User: What surface does this minibinder cover? The target is a restriction endonuclease type IV Mrr domain-containing protein from Candidatus Shapirobacteria.

Target sequence: MSTSEYSVFVEDFAQRHYIHSFAKKYKGKQWDITLKAIREMLSRYDNFVNANISTSSKIDFICHCNGYSIVKVDFKIAGSNVSAKSSGNRVVAAVDTVKKIIKILLVYSKNDISPPNETAKWKNMVTDYYPEFSNLKK

Starting binder: QESIISRLIRIVQESEENGEEPNIDELFLIIFEYFFGDDDEEADEEEEEAEIILFELLVEAAENPTAYEAFVEIVRRYGQ

In silico complex, binder last:
């Protein structure tokens, strides 16, 4: 039996970002439910990663940086017919598996980040606001 | 491809047949496949509305027994 073991924190920068991008974009409870699902999945991170289900393959491990594993996860909006993969929606989080702490660093959509170089742009956002993760750009 | 609603119904029905409460971890894994998986599932408009209600209740159920009971009742009604 797995439990909710991780303390999940939404960092101020991520909060401001998705208040303007996602909370305004989606009507009703769709974004609120989606954010709660993201937080619940992360709080059960070990179960999610270790589950023999297709969702475990969707965690993109970026690097180990300053004692955290930086991960990126695609997500679907509640009630949408657009899959997580096709949505362009991404959450970037820092995971400390020893202290059982997860920090949501950034929540973004590819539609909100001007091409080209989406990867460079989200990494710059992270390093600009979280200097402790400067190695992300190496 | 078994729909999200059908999978939830099956878990609740199997638990009741065994005289057990549904396993909330199994229910959350289904929800995680919806939000984070490679889901090619198509749902009609009525199923989408039901899914939103069930997702709201299940996400709240970790802290609220009344939300969990409502979730189970709605799933049971869909299995009727």
């Amino acid at each position: 039996m797995s439990t909710s073991e991780y303390s999940v924190f939404v960092e101020d920068f991520a909060q401001r970002h998705y208040i303007h991008s996602f909370a305004k974009k989606y009507k009703g409870k769709q974004w609120d439910i989606t954010l709660k699902a993201i937080r619940e999945m992360l709080s059960r991170y070990d179960n999610f990663v270790n589950a023999n289900i297709s969702t475990s393959s969707k965690i993109d491990f970026i690097c180990h940086c300053n004692g955290y594993s930086i991960v990126k996860v695609d997500f679907k909006i509640a009630g949408s017919n657009v899959s997580a993969k096709s949505s362009g929606n991404r959450v970037v989080a820092a995971v400390d598996t020893v202290k059982k702490i997860i920090k949501i660093l950034l929540v973004y959509s590819k539609n909100d980040i001007s091409p080209p170089n989406e990867t460079a742009k989200w990494k710059n956002m992270v390093t600009d606001y979280y200097p402790e993760f400067s190695n992300l750009k190496k | 491809q078994e729909s999200i609603i059908s999978r939830l119904i099956r878990i609740v029905q199997e638990s009741e047949e065994n005289g057990e409460e549904p396993n909330i971890d199994e229910l959350f894994l289904i929800i995680f496949e919806y939000f984070f998986g490679d889901d090619d599932e198509e749902a009609d408009e009525e199923e989408e509305e039901a899914e939103i209600i069930l997702f709201e209740l299940l996400v709240e159920a970790a802290e609220n027994p009344t939300a969990y009971e409502a979730f189970v009742e709605i799933v049971r009604r869909y299995g009727q």

Advisor: It covers a largely helical face running from the target's Lys29 to Phe48, along with a neighbouring strand and loops, using mainly its own second and third helices. All structures and effects here come from computation, with no experimental measurement.

User: The first round changes the binder's phenylalanine 28 to tyrosine, phenylalanine 35 to serine and phenylalanine 55 to histidine. What happens?

Advisor: The design ranks far worse than the parent sequence, the best so far. In the parent, Phe28 lies against the target's Glu40 and Arg44, Phe35 against Thr34, Ala37 and Ala78, and Phe55 grazes Ile33. The variant has no reliable placement. Making three nonpolar side chains more polar may be responsible, but none can be singled out.

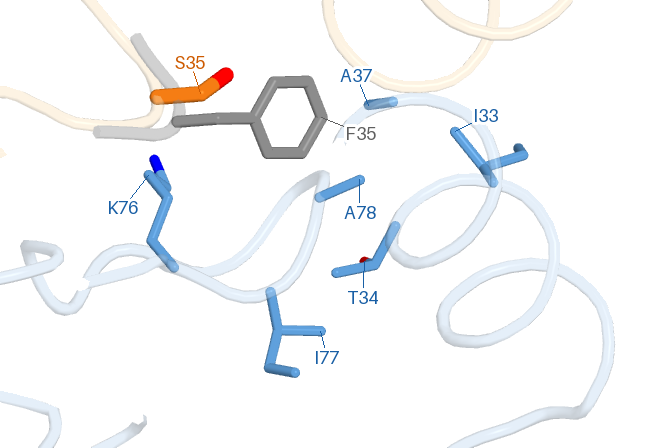
Phenylalanine 35 to serine near the target's Thr34, Ala37 and Ala78, with the old side chain gray, the new one orange and target residues blue. Throughout, dashed lines are the polar contacts of just the one model drawn; a bond that most other predictions lack is treated as absent in the text.

User: What about phenylalanine 35 to proline?

Advisor: That is a predicted loss. Position 35 gives up its packing and its backbone hydrogen bond with the target's Lys76, touching Val82 instead. The binder shifts, and its Phe32 loses the target's Glu40, Arg44 and Phe48. Proline lacks a backbone NH and fits poorly within helices, which probably contributes.

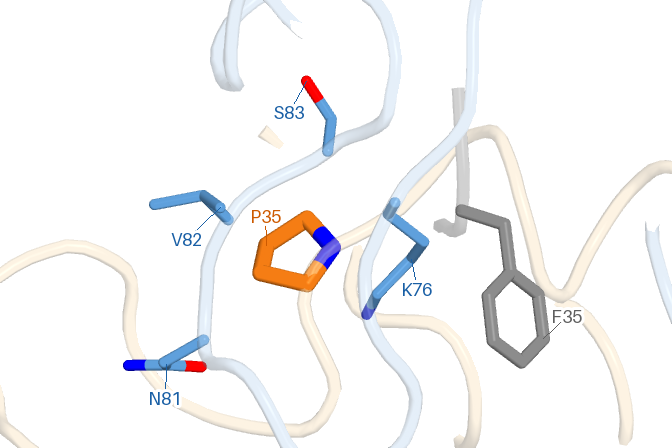
Phenylalanine 35 to proline near the target's Lys76 and Val82, with the old binder laid onto the new pose.

User: And glutamate 42 to asparagine?

Advisor: It ranks about the same, so the parent stays. Neither side chain makes a lasting contact with the target from this binder loop, so the charge seems to matter little.

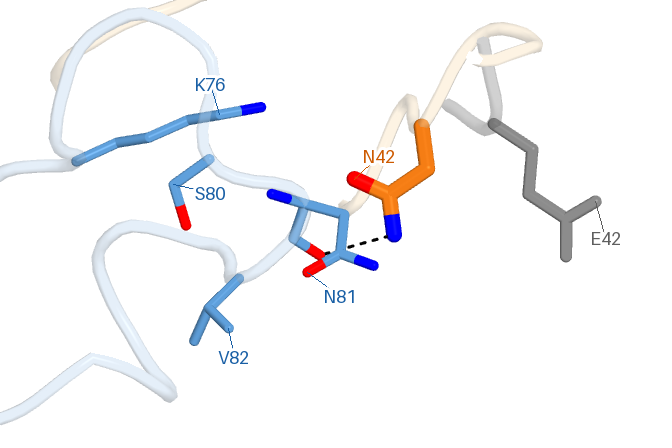
Glutamate 42 to asparagine, with the target's Ser80, Asn81 and Val82.

User: How does phenylalanine 55 to methionine fare?

Advisor: No real change is predicted, and it is not kept. Both side chains only brush the target's Ile33. Elsewhere, the binder's Gly37 gains a backbone hydrogen bond with the target's Ala84, while its Phe32 loses contact with Glu40.

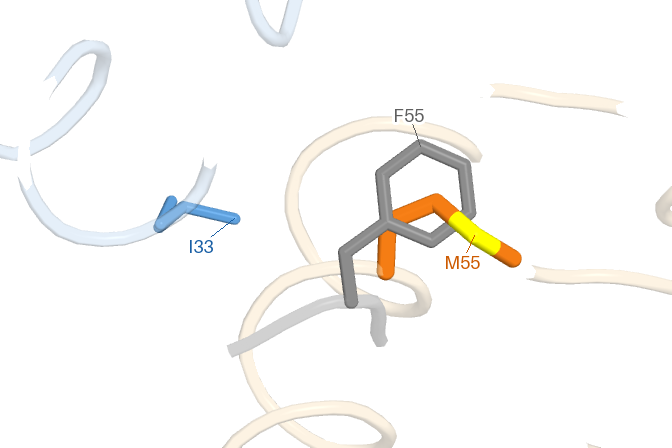
Phenylalanine 55 to methionine beside the target's Ile33.

User: Suppose the substitution is phenylalanine 36 to valine.

Advisor: It is predicted to diminish binding. The ring sits in a hydrophobic pocket formed by the target's Ile38, Met41, Phe48, Val73 and Phe75. Valine keeps Met41 and Phe48 and touches Lys58, but loses the rest, suggesting it is too short to fill the pocket.

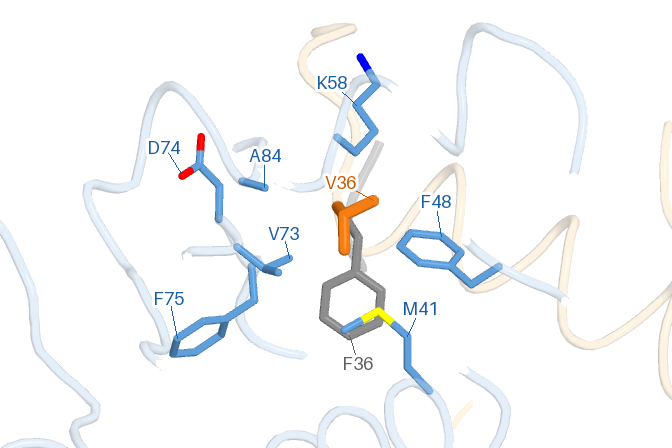
Phenylalanine 36 to valine among the target's Met41, Phe48, Val73 and Phe75.

User: What if a round combines glutamate 33 to leucine, tyrosine 34 to phenylalanine and glycine 37 to methionine?

Advisor: The combination ranks worse, and the model cannot place it confidently. In the parent, Glu33 rests on the target's Ile53, while Tyr34 lies against Lys76 and hydrogen bonds to the Gly79 backbone. Phenylalanine lacks tyrosine's hydroxyl, and methionine adds bulk where glycine skims the target's Thr55, Lys58 and Ala84. Any of the three substitutions could be at fault.

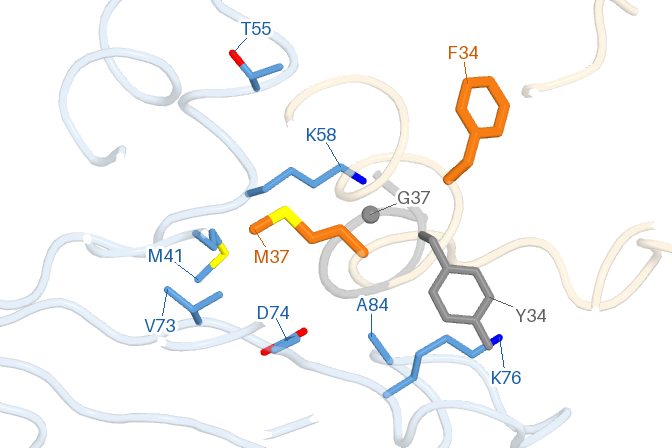
Glycine 37 to methionine and tyrosine 34 to phenylalanine, with the target's Thr55, Lys58, Lys76 and Ala84.

User: And glutamate 33 to phenylalanine by itself?

Advisor: The result is a predicted loss. Glutamate's contact with the target's Ile53 disappears, and the ring finds no steady partner. Extra hydrophobic surface apparently has little to pack against here.

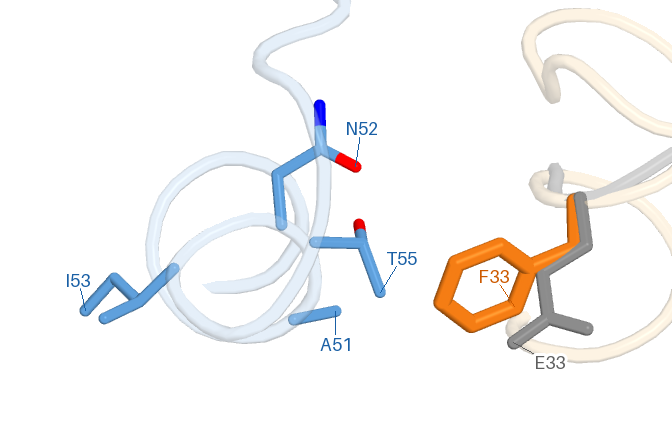
Glutamate 33 to phenylalanine near the target's Ala51 and Ile53.

User: What does phenylalanine 28 to tryptophan do?

Advisor: It ranks worse. Both rings lie against the target's Glu40 and Arg44, whose side chains offer nonpolar stems to pack on. The larger ring gains no new partner, but the contacts do not explain the drop.

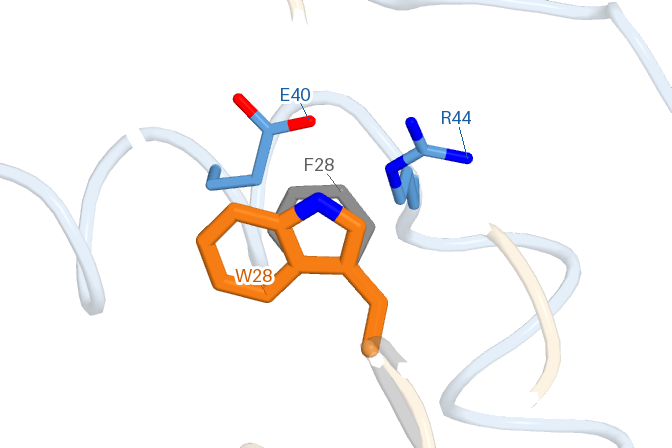
Phenylalanine 28 to tryptophan against the target's Glu40 and Arg44.

User: And phenylalanine 32 to tyrosine?

Advisor: This substitution is predicted to diminish binding. Phenylalanine touches the target's Glu40, Met41, Arg44 and Phe48, whereas tyrosine retains only Met41 and Phe48. The added hydroxyl may be hard to accommodate beside these nonpolar residues, nudging the ring aside.

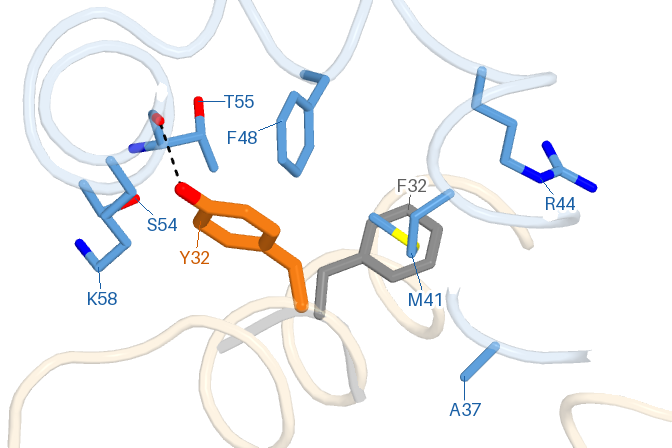
Phenylalanine 32 to tyrosine near the target's Met41, Arg44 and Phe48.

User: How about phenylalanine 28 to histidine, phenylalanine 36 to tyrosine and glutamate 56 to arginine together?

Advisor: They bring a large predicted loss, with no dependable model of the complex. Histidine makes the ring facing the target's Glu40 and Arg44 more polar, tyrosine adds a hydroxyl at the hydrophobic pocket, and arginine reverses a charge that pairs with the target's Lys29. Each is a plausible cause, but their effects cannot be separated.

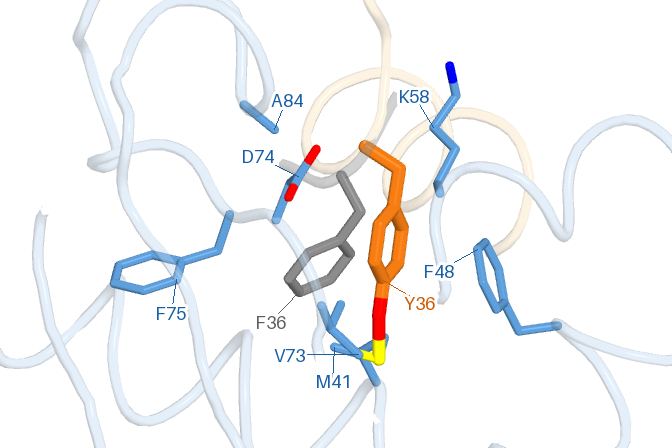
Phenylalanine 36 to tyrosine among the target's Met41, Phe48, Val73 and Phe75.

User: What comes of leucine 29 to alanine, alanine 43 to leucine and glutamate 56 to aspartate?

Advisor: The design ranks about level with the parent, which remains in place. Leu29 only grazes the target's Ala51 and Ile53, and alanine loses even that. Position 43 brushes the target's Asn81 either way. Asp56 keeps the Ile33 contact and the Lys29 salt bridge, and adds a bridge to Lys36. These edge positions look tolerant, though opposing effects could cancel.

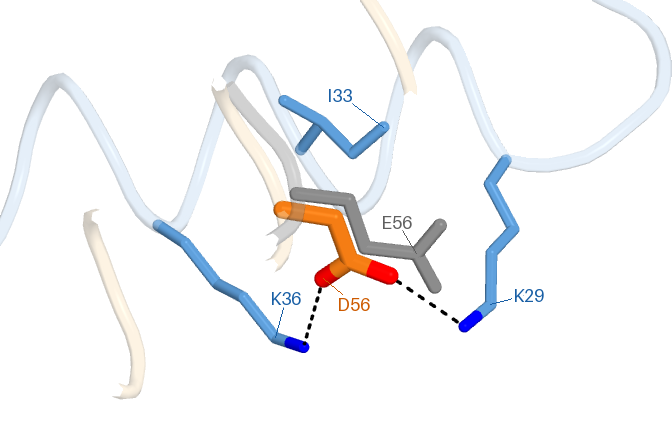
Glutamate 56 to aspartate with the target's Lys29, Ile33 and Lys36.

User: What about phenylalanine 35 to leucine?

Advisor: Leucine ranks worse. It keeps the target's Ala37 and the backbone hydrogen bond with Lys76, and packs against that lysine, but it loses Thr34 and Ala78. Being hydrophobic is evidently not enough, and its short, branched shape may lack the necessary reach.

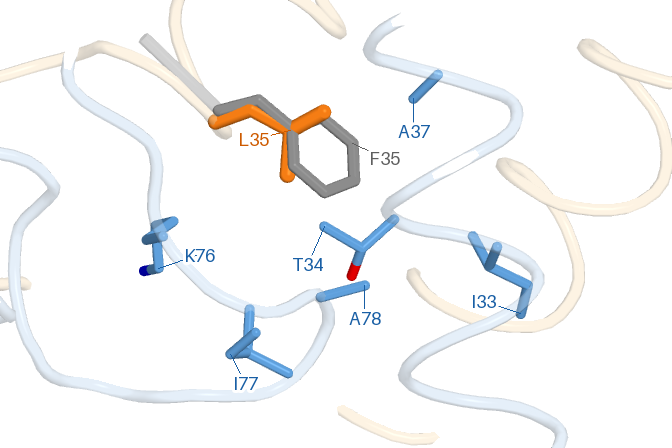
Phenylalanine 35 to leucine near the target's Thr34, Ala37, Lys76 and Ala78.

User: And glutamate 56 to alanine?

Advisor: Predicted binding is essentially unchanged, and the parent stands. Alanine still touches the target's Ile33 but cannot form the salt bridge with Lys29. That pairing seems to contribute little, as is common for charges exposed to water.

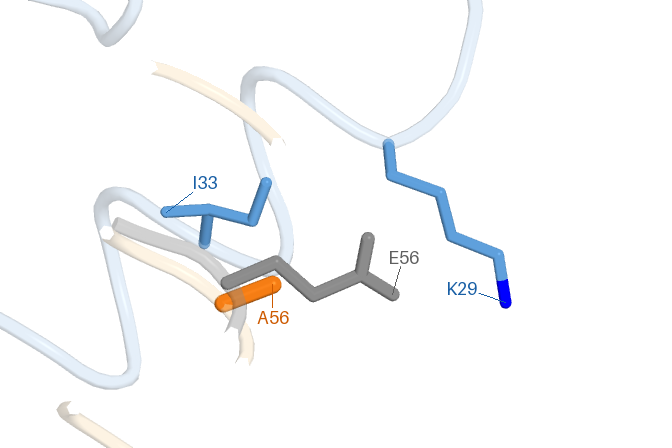
Glutamate 56 to alanine beside the target's Lys29 and Ile33.

User: How does aspartate 25 to serine compare?

Advisor: It ranks about the same and is not carried forward. Serine preserves the hydrogen bond to the target's Ser2 while losing the salt bridge with Arg44, so this charge pair also looks dispensable.

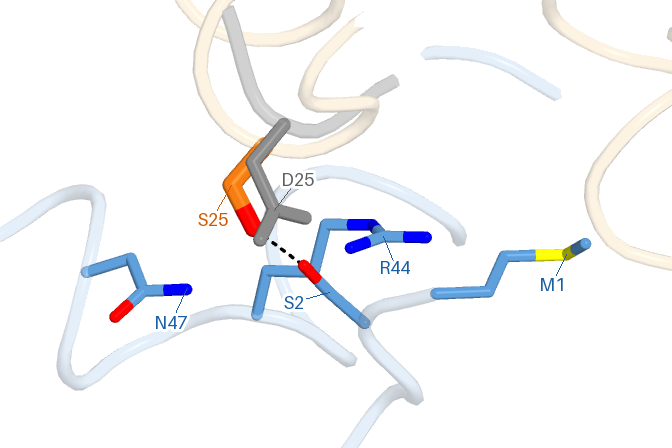
Aspartate 25 to serine near the target's Ser2 and Arg44.

User: What happens with aspartate 39 to asparagine, isoleucine 52 to leucine and valine 59 to phenylalanine?

Advisor: Together they give a predicted gain and become the new parent sequence. Ile52 touches the target's Gly79, whereas Leu52 reaches Ile33 and Ala78. Val59 meets only the target's Lys36, while Phe59 also covers Ala37 and Glu40. Position 39 stays marginal, near Ser83. The binder's Phe36 and Phe55 also gain packing, against Ala37 and Ile33 respectively. Broader nonpolar coverage of the target helix is a likely explanation, though no single substitution can take the credit.

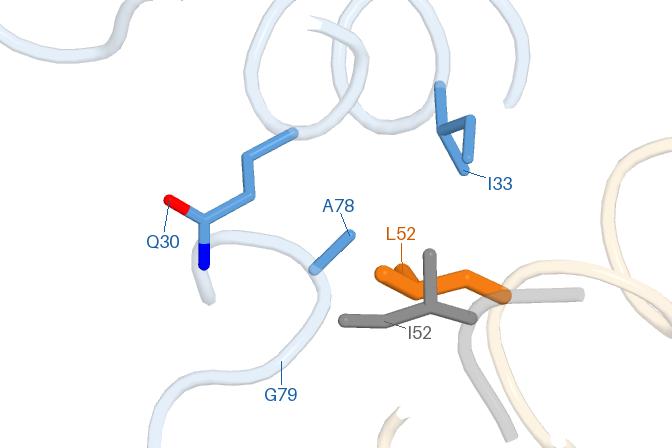
Isoleucine 52 to leucine near the target's Ile33, Ala78 and Gly79.

User: And phenylalanine 35 to methionine, on that parent?

Advisor: It is predicted to boost binding and is kept. Methionine retains the ring's contacts with the target's Thr34, Ala37 and Ala78 and the backbone hydrogen bond with Lys76, and it adds packing against Lys76. Its long, flexible chain may reach where leucine cannot, although leucine is judged on the earlier parent. The binder's Tyr34 switches its hydrogen bond from the target's Gly79 to Lys76, while binder residues Glu48 and Glu51 pick up Gly79.

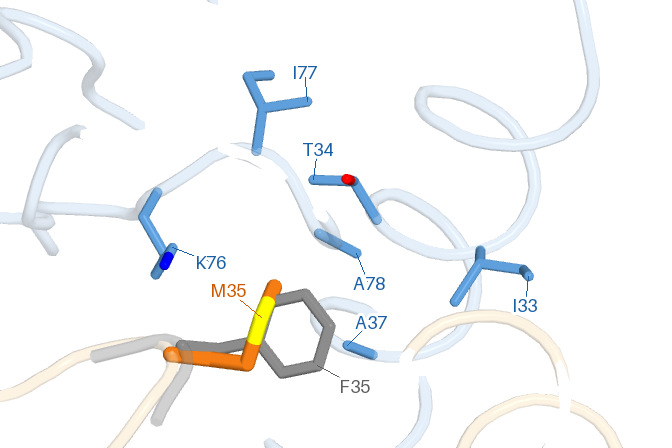
Phenylalanine 35 to methionine among the target's Thr34, Ala37, Lys76 and Ala78.

User: Which design is best overall?

Advisor: The one carrying Met35, Asn39, Leu52 and Phe59. It ranks far better than the start, and its interface is confidently predicted.

Final sequence: QESIISRLIRIVQESEENGEEPNIDELFLIIFEYMFGDNDEEADEEEEEAELILFELLFEAAENPTAYEAFVEIVRRYGQ

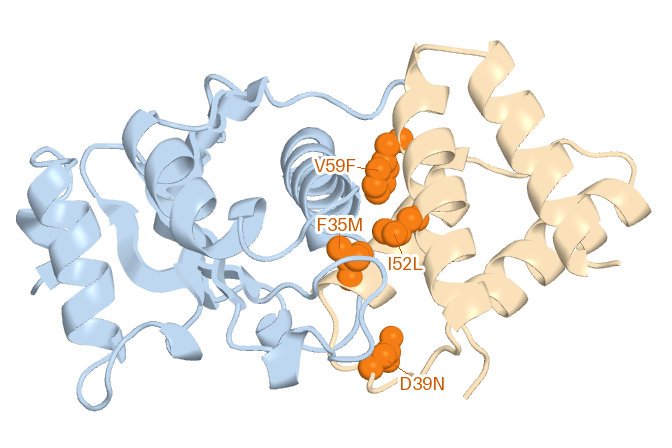
The final complex, with the target pale blue, the binder pale orange and side chains that differ from the start as orange spheres.

User: So what does this target want from a binder?

Advisor: The predictions favor a nonpolar core on the binder's second helix. Phe36 fills the pocket lined by the target's Ile38, Met41, Phe48, Val73 and Phe75, Phe32 covers Met41 and Phe48, and Phe28 lies over Glu40 and Arg44. Position 35 does best with methionine, which spans the target's Thr34, Ala37, Lys76 and Ala78 while keeping the backbone hydrogen bond. On the third helix, Leu52 and Phe59 extend the packing from the target's Ile33 to Glu40, though they are supported only as a group with Asn39.

The charges at binder positions 25, 42 and 56 each appear optional, and position 55 accepts methionine. The predictions argue against valine at 36, tyrosine at 32, tryptophan at 28, phenylalanine at 33, proline or leucine at 35, and making several contact residues more polar at once.